# Designing a minibinder against an ADF-H domain-containing protein

Target, an ADF-H domain-containing protein: MSSGVGVHDDVVTEFNDFKLQKAPFNFRYFIYKIEGDSEIVIEHRGDRSETYDDFAAKLNATTNECRYGLIDLDFTTKDGRPTSKLVFISWSPDTARVKSKMLYASSKEAIKRGLVGVGIYLSATDASELSFSSIQDGVSKFL

Starting binder: SEEVDRIFEILFRIYERFERFIYDYEAEMDSEDGEQQEILRELERAHKELREFMFEIYREDEAAQ

Predicted complex (target, then binder):
């Protein structure tokens, strides 16, 4: 039994253009939320000049609320080469309401199905798990 | 209810730890090994069943309020 939460068409459409770095959708990241307990929508579109810390701040912008985030993450391989990966983060802080945690956990597969080509899915429940180093560690497990 | 909310907080922590275990398993397994792929699918199925169980109980508690 799914939560019944839908995925707004813009989420998939803009992701596909974003994945191809196609103007005007050549953003750095998206923040998603469940609107009205019924639909996943794009909450914020982050410009390519923004940093990981800007993205993490947007995920945690409202205290005690869940979000999803998708970022084209720049990092350096162990041998020193720059690279990038598409990283999806499910933000479910320990202080979020139980209903919110359940809705986001139950709806995650629906948005993941629409984001074809994202190979790294992480979850975070507190600020230390959103640190750049923690995310890099999670990403590096799949390199 | 408050008691059900406390139970869900505990179960949700277990659920999240289970998810992290699945992530680590997938990261270390041989992606071309069919037996390990089957184990991954079984872990994912169990994780989904736990989530659906928690959601159903929570929905029933809300309806009883």
């Amino acid at each position: 039994m799914s939560s019944g939460v839908g995925v707004h068409d813009d989420v998939v459409t803009e992701f596909n253009d974003f994945k191809l770095q196609k103007a005007p959708f050549n953003f750095r990241y998206f923040i998603y939320k469940i609107e009205g307990d019924s639909e996943i929508v794009i909450e914020h579109r982050g410009d390519r000049s923004e940093t990981y810390d800007d993205f993490a701040a947007k995920l945690n912008a409202t205290t005690n609320e869940c979000r999803y985030g998708l970022i084209d993450l720049d990092f350096t391989t162990k041998d020193g080469r720059p690279t990038s990966k598409l990283v999806f983060i499910s933000w479910s802080p320990d202080t979020a309401r139980v209903k919110s945690k359940m809705l986001y956990a139950s709806s995650k597969e629906a948005i993941k199905r629409g984001l074809v080509g994202v190979g790294i899915y992480l979850s975070a429940t507190d600020a230390s798990e959103l640190s750049f180093s923690s995310i890099q560690d999670g990403v590096s497990k799949f390199l | 209810s408050e008691e059900v909310d406390r139970i869900f907080e505990i179960l949700f922590r277990i659920y999240e730890r289970f998810e992290r275990f699945i992530y680590d398993y997938e990261a270390e397994m041989d992606s071309e090994d069919g037996e390990q792929q089957e184990i991954l699918r079984e872990l994912e199925r169990a994780h989904k069943e736990l989530r659906e169980f928690m959601f159903e109980i929570y929905r029933e508690d809300e309806a009883a309020q």

All structures and effects on binding described here are computed predictions, not measurements.

## The binder's first helix and the target's Lys108, Lys141 and Phe142

What do Y23L and R51F do to the starting design? Binder Tyr23 lies against target Leu122, Gly138, Lys141 and Phe142 and hydrogen-bonds to the Gly138 backbone. Arg51, on the binder's second helix, touches target Ala105 and Ser106.

Result: The variant is predicted to bind worse and is set aside. Leu23 keeps only Phe142, while Phe51 adds target Met1 and Met102. Binder Glu26 and Met54 also lose contacts. Losing tyrosine's reach and hydroxyl may be the cost, though neither swap is tested alone.

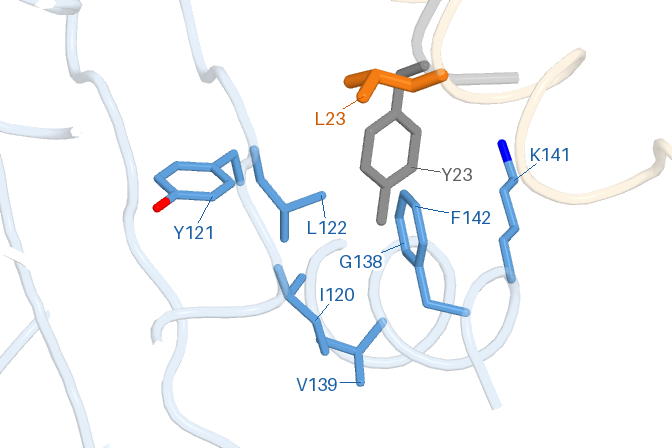
Y23L, with the old side chain in gray, the new one in orange, and target residues including Leu122, Gly138 and Phe142 in blue. Only one of the repeated predictions is pictured each time, with dashes for its possible hydrogen bonds; the text follows the consensus of the predictions, so the two can differ.

How do D24W, Y58Q and R59K fare? Binder Asp24 forms a salt bridge with target Lys141, Tyr58 rests on target Val98 and Lys99, and Arg59 grazes target Met1.

Result: The modelled interaction gets weaker, so the starting design stays. The variant cannot be placed reliably on the target, leaving its contacts unknown. Removing both an acidic partner for Lys141 and an aromatic ring is a plausible cause.

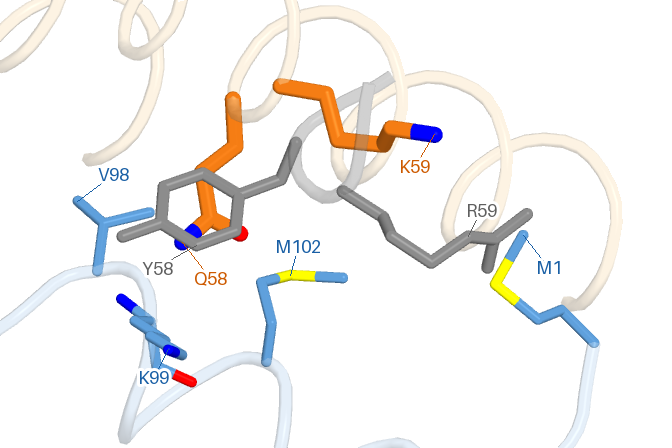
Y58Q and R59K near target Met1, Val98, Lys99 and Met102.

What happens with F8I, Y23D and D24N? Binder Phe8 touches target Val98, while binder Tyr23 and Asp24 meet the patch around target Lys141.

Result: This is a predicted loss, and the swaps are dropped. No dependable bound arrangement emerges. Aspartate probably suits Tyr23's largely nonpolar surroundings poorly, and asparagine lacks the charge for a salt bridge.

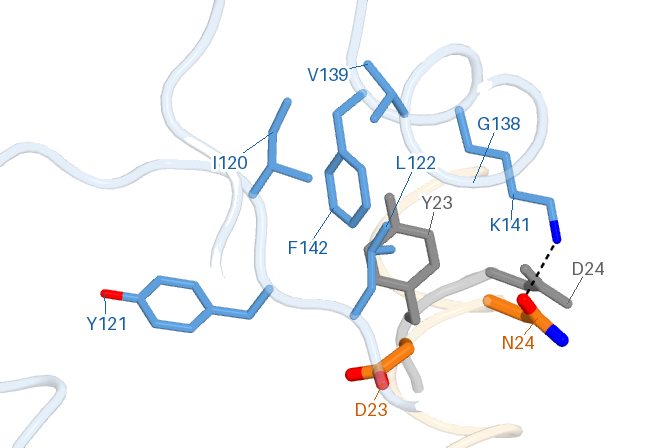
Y23D and D24N beside target Leu122, Lys141 and Phe142.

What about R20A, Y23W and E26D? Binder Arg20 forms a salt bridge with target Glu129, and binder Tyr23 and Glu26 both lean on target Phe142.

Result: The variant is predicted to bind much worse and is discarded. Its position on the target is uncertain. Alanine cannot pair with Glu129, and tryptophan may fit awkwardly where tyrosine sat, but the effects cannot be separated.

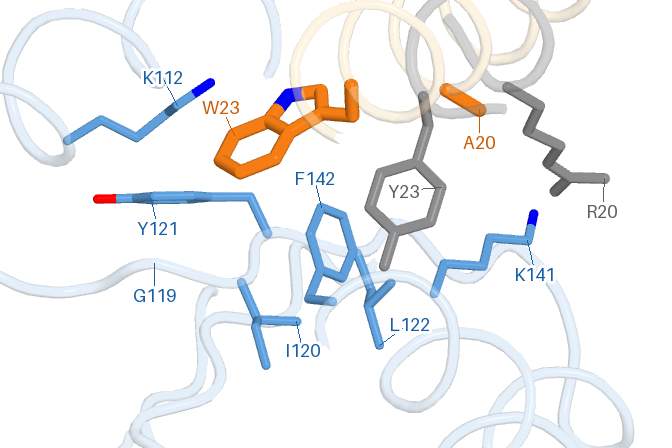
Y23W and R20A with target Tyr121, Leu122, Lys141 and Phe142.

What does E19L do alone? Binder Glu19 makes a salt bridge with target Lys108 and a hydrogen bond with target Ser123.

Result: The predicted loss is large, so Glu19 stays. The variant has no trustworthy placement, but leucine's side chain can make neither polar interaction, which suggests that the glutamate is an anchor.

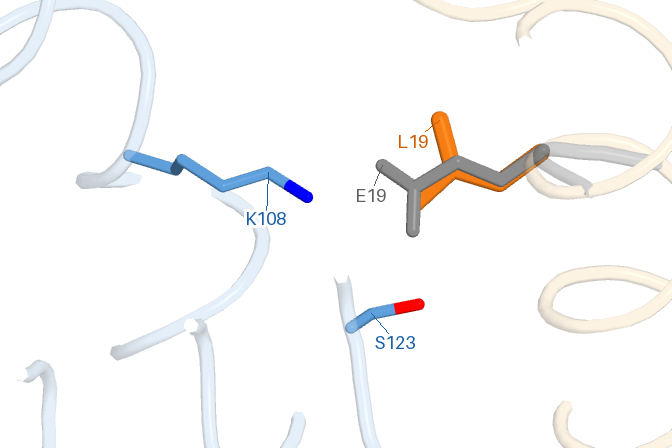
E19L, laid onto the earlier design's pose, near target Lys108 and Ser123.

How does D24E fare? It lengthens the acidic binder side chain that pairs with target Lys141.

Result: The swap is predicted to weaken binding and is not kept. The salt bridge survives, yet binder Tyr23, Glu26 and Arg51 lose touch with target Lys141, Phe142 and Ala105, respectively. The extra carbon may shift the fit, so length seems to matter as well as charge.

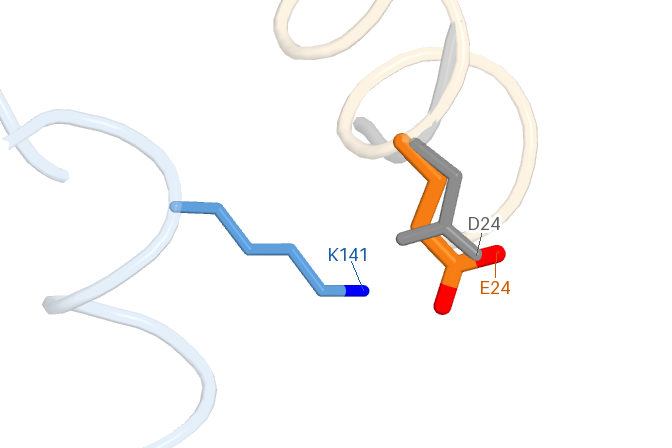
D24E beside target Lys141.

What follows from E19V, E26Q and Y58K? Binder Glu19 engages target Lys108 and Ser123, Glu26 touches target Phe142, and Tyr58 covers target Val98 and Lys99.

Result: The modelled interaction gets much weaker, with no reliable placement, and the start remains the best design so far. Given E19L, losing the glutamate could be explanation enough, although a new lysine near target Lys99 may add repulsion.

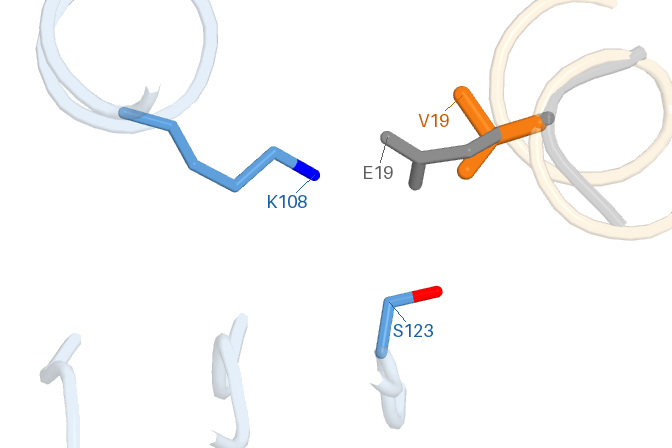
E19V, superimposed on the earlier design's pose, with target Lys108 and Ser123.

## Both binder helices around the target's Met102 and Ser123

What do R51F and E52F do together? Binder Arg51 contacts target Ala105 and Ser106, and Glu52 hydrogen-bonds to the backbone of target Met1.

Result: Predicted binding is about the same, and the starting design is retained. Phe51 keeps the old contacts and adds target Met1 and Met102. Phe52 trades the hydrogen bond for packing against Met1, while binder Met54 loses Met102. These gains and losses may cancel.

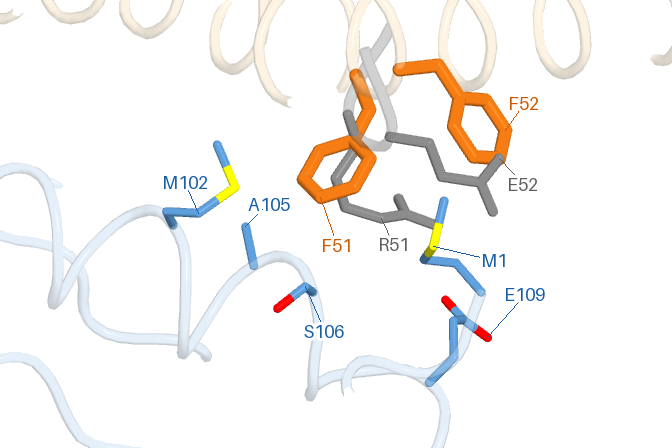
R51F and E52F with target Met1, Met102, Ala105 and Ser106.

How do F8L and R20K fare? Binder Phe8 sits against target Val98, and Arg20 pairs with target Glu129.

Result: The variant is predicted to bind better and becomes the best design so far. Leu8 still touches Val98. Lys20 keeps the salt bridge and adds a hydrogen bond to the target's Ser123 backbone, while binder Phe55 reaches target Ser106. The smaller side chains may let the helices settle more closely, but neither swap can be credited alone.

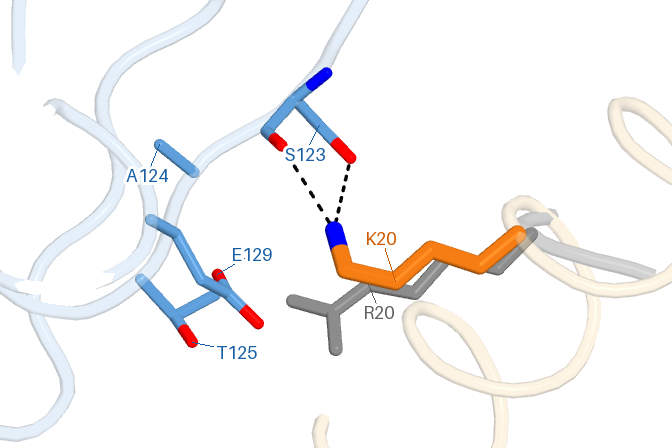
R20K near target Ser123, Thr125 and Glu129.

What happens when F12W, E16I and R59D are added? Binder Phe12 now contacts target Ser92, Lys101 and Met102. Glu16 only brushes target Ser123 and Thr125, as Arg59 does target Ser2.

Result: The modelled interaction gets stronger, and all three swaps carry forward. Trp12 keeps Lys101 and Met102 and exchanges Ser92 for target Ala105. Ile16 skims Thr125, and Asp59 makes no lasting contact. The broader ring may cover the target helix better, though the other swaps could contribute.

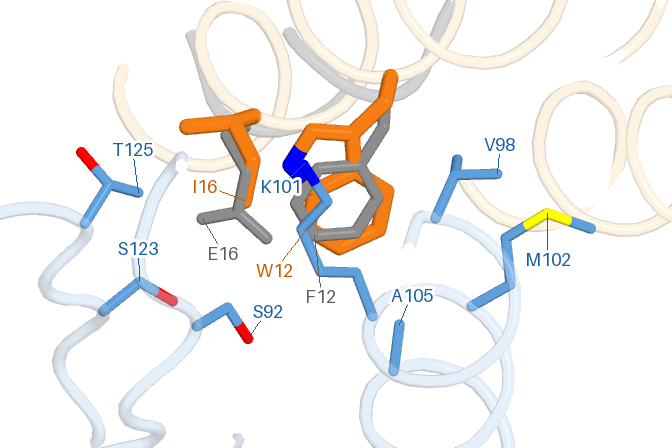
F12W and E16I with target Lys101, Met102, Ala105 and Thr125.

What does Y15S do? Binder Tyr15, on the first helix, rests against target Ala105.

Result: It is predicted to weaken binding greatly, so Tyr15 stays. Ser15 has no stable contact with the target, although binder Lys20 gains packing against target Ser123. Serine is probably too short to cover the nonpolar surface that the ring shields.

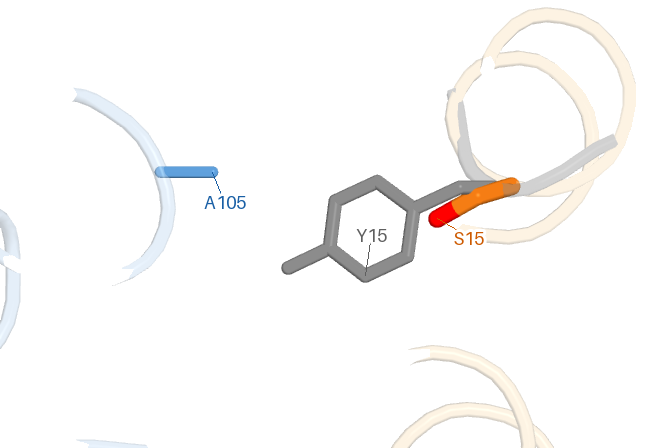
Y15S beside target Ala105.

## The binder's second helix and the target's Met1 and Ser106

How does R51L fare? Binder Arg51 still lies against target Ala105 and Ser106.

Result: A large predicted gain makes this the best design so far. Leu51 keeps those contacts and adds target Met1 and Met102. Binder Ile16 also settles against target Thr125, and binder Lys48 against Met1. A compact nonpolar side chain probably suits these methionines better than a charged one. Phenylalanine reached the same residues without a gain, so shape may matter too, though those variants differed elsewhere.

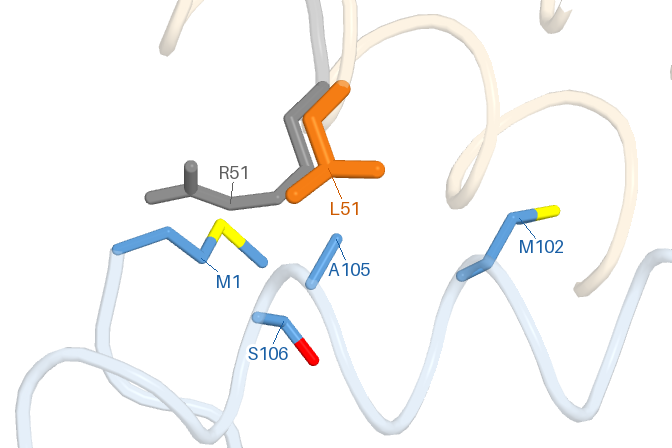
R51L among target Met1, Met102, Ala105 and Ser106.

What about L51Y? It replaces the binder leucine that touches target Met1, Met102, Ala105 and Ser106.

Result: The variant is predicted to bind far worse, and Leu51 is retained. Tyr51 touches Met1 and Ser106 and hydrogen-bonds to the latter, but gives up Met102 and Ala105. Binder Ile16, Tyr23 and Phe55 lose packing too. The bulky, polar-tipped ring seems to disturb the fit more than its hydrogen bond repays.

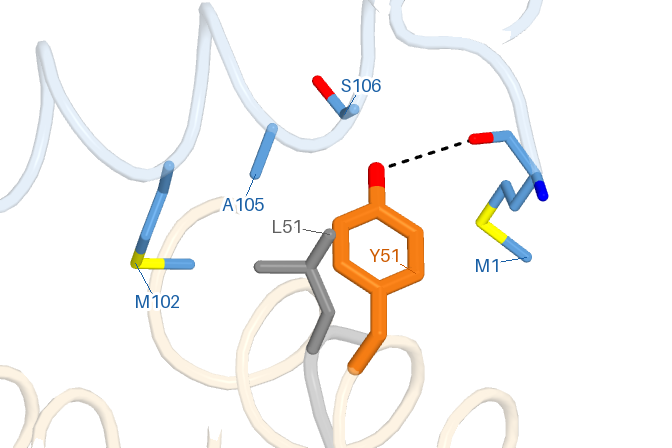
L51Y among target Met1, Met102, Ala105 and Ser106.

What do Y15R, A27G and F55Y do? Binder Tyr15 touches target Ala105, Ala27 meets target Lys141 and Phe142, and Phe55 contacts target Met1, Met102 and Ser106.

Result: The modelled interaction weakens sharply, and none is kept. Arg15 and Gly27 hardly reach their partners, Tyr55 loses Ser106, and binder Leu51 loses Met102. Y15S makes the missing Tyr15 ring a likely contributor, and glycine may also loosen the helix.

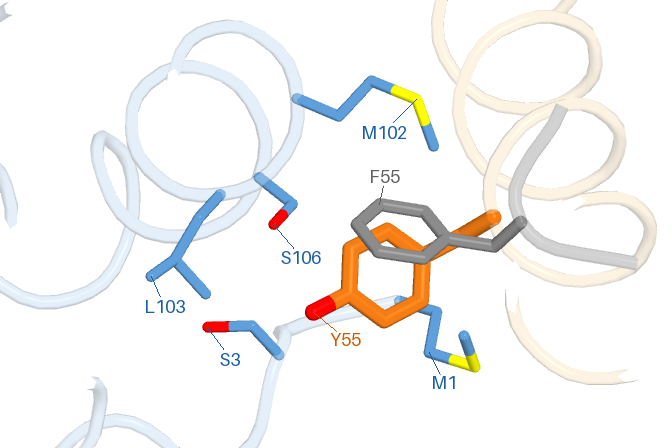
F55Y near target Met1, Met102 and Ser106.

## Around the target's Glu129 and Lys99

What changes with K20R and E52D? Binder Lys20 pairs with target Glu129, and Glu52 now lies against target Met1.

Result: Predicted binding hardly moves, so the best design so far stands. Arg20 keeps the salt bridge and hydrogen-bonds to the target's Ser123 backbone, while Asp52 hydrogen-bonds to the Met1 backbone. Either positive side chain appears workable at binder position 20.

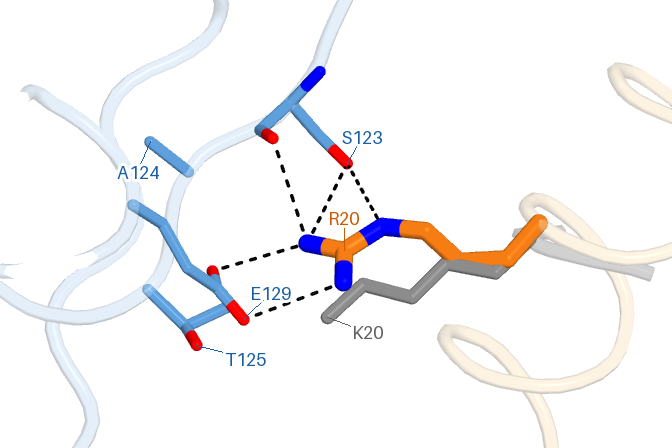
K20R near target Ser123 and Glu129.

How does Y58S fare? In the best design so far, binder Tyr58 leans on target Lys99.

Result: The modelled interaction is essentially unchanged, and the swap is not adopted. Ser58 only grazes target Lys99 and Met102, but binder Glu62 forms a salt bridge with Lys99, which may make up for the ring.

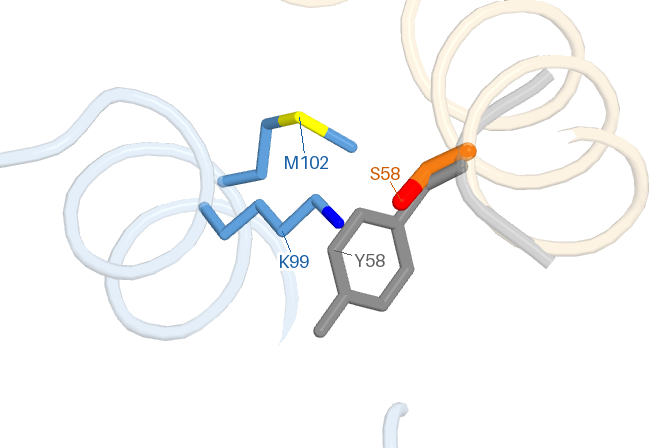
Y58S beside target Lys99 and Met102.

What follows from L8S, Y23T and F55W? Binder Leu8 touches target Val98 and Met102, Tyr23 spans target Leu122, Gly138, Lys141 and Phe142, and Phe55 meets target Met1, Met102 and Ser106.

Result: The variant is predicted to bind about equally well and is not carried forward. Ser8 keeps only Val98, and Thr23 only Phe142. Trp55 touches target Met1, Lys99, Met102 and Leu103 and hydrogen-bonds to Ser106. Its wider reach may offset the other losses, but it is not tested alone.

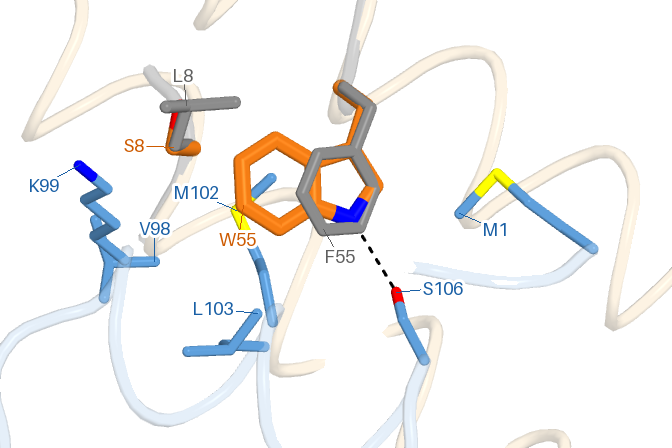
F55W and L8S with target Val98, Lys99, Met102, Leu103 and Ser106.

## What this target wants from a binder

The best design overall carries F8L, F12W, E16I, R20K, R51L and R59D, and is predicted to bind far better than the start.

Its sequence: SEEVDRILEILWRIYIRFEKFIYDYEAEMDSEDGEQQEILRELERAHKELLEFMFEIYDEDEAAQ

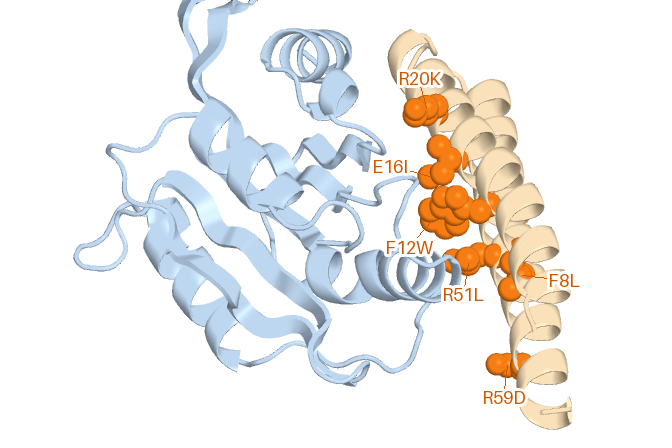
The whole final complex, with the target pale blue, the binder pale orange, and side chains that differ from the start as orange spheres.

The predictions favor nonpolar cover for target Met1, Val98, Met102 and Ala105. Single swaps support leucine at binder position 51 and tyrosine at 15. Binder Leu8, Trp12, Met54 and Phe55 complete that surface, with less certain individual roles.

They also favor matched charges: binder Glu19 opposite target Lys108, the short Asp24 opposite target Lys141, and lysine or arginine at 20 opposite target Glu129. Binder Tyr23 fits the patch around target Phe142, although one combination replaces it without a predicted loss. Binder positions 52 and 58 look more tolerant.

In the binder, the predictions argue against a nonpolar residue at 19, removing the ring at 15, lengthening the acid at 24, and tyrosine at 51, where a new hydrogen bond comes with lost packing.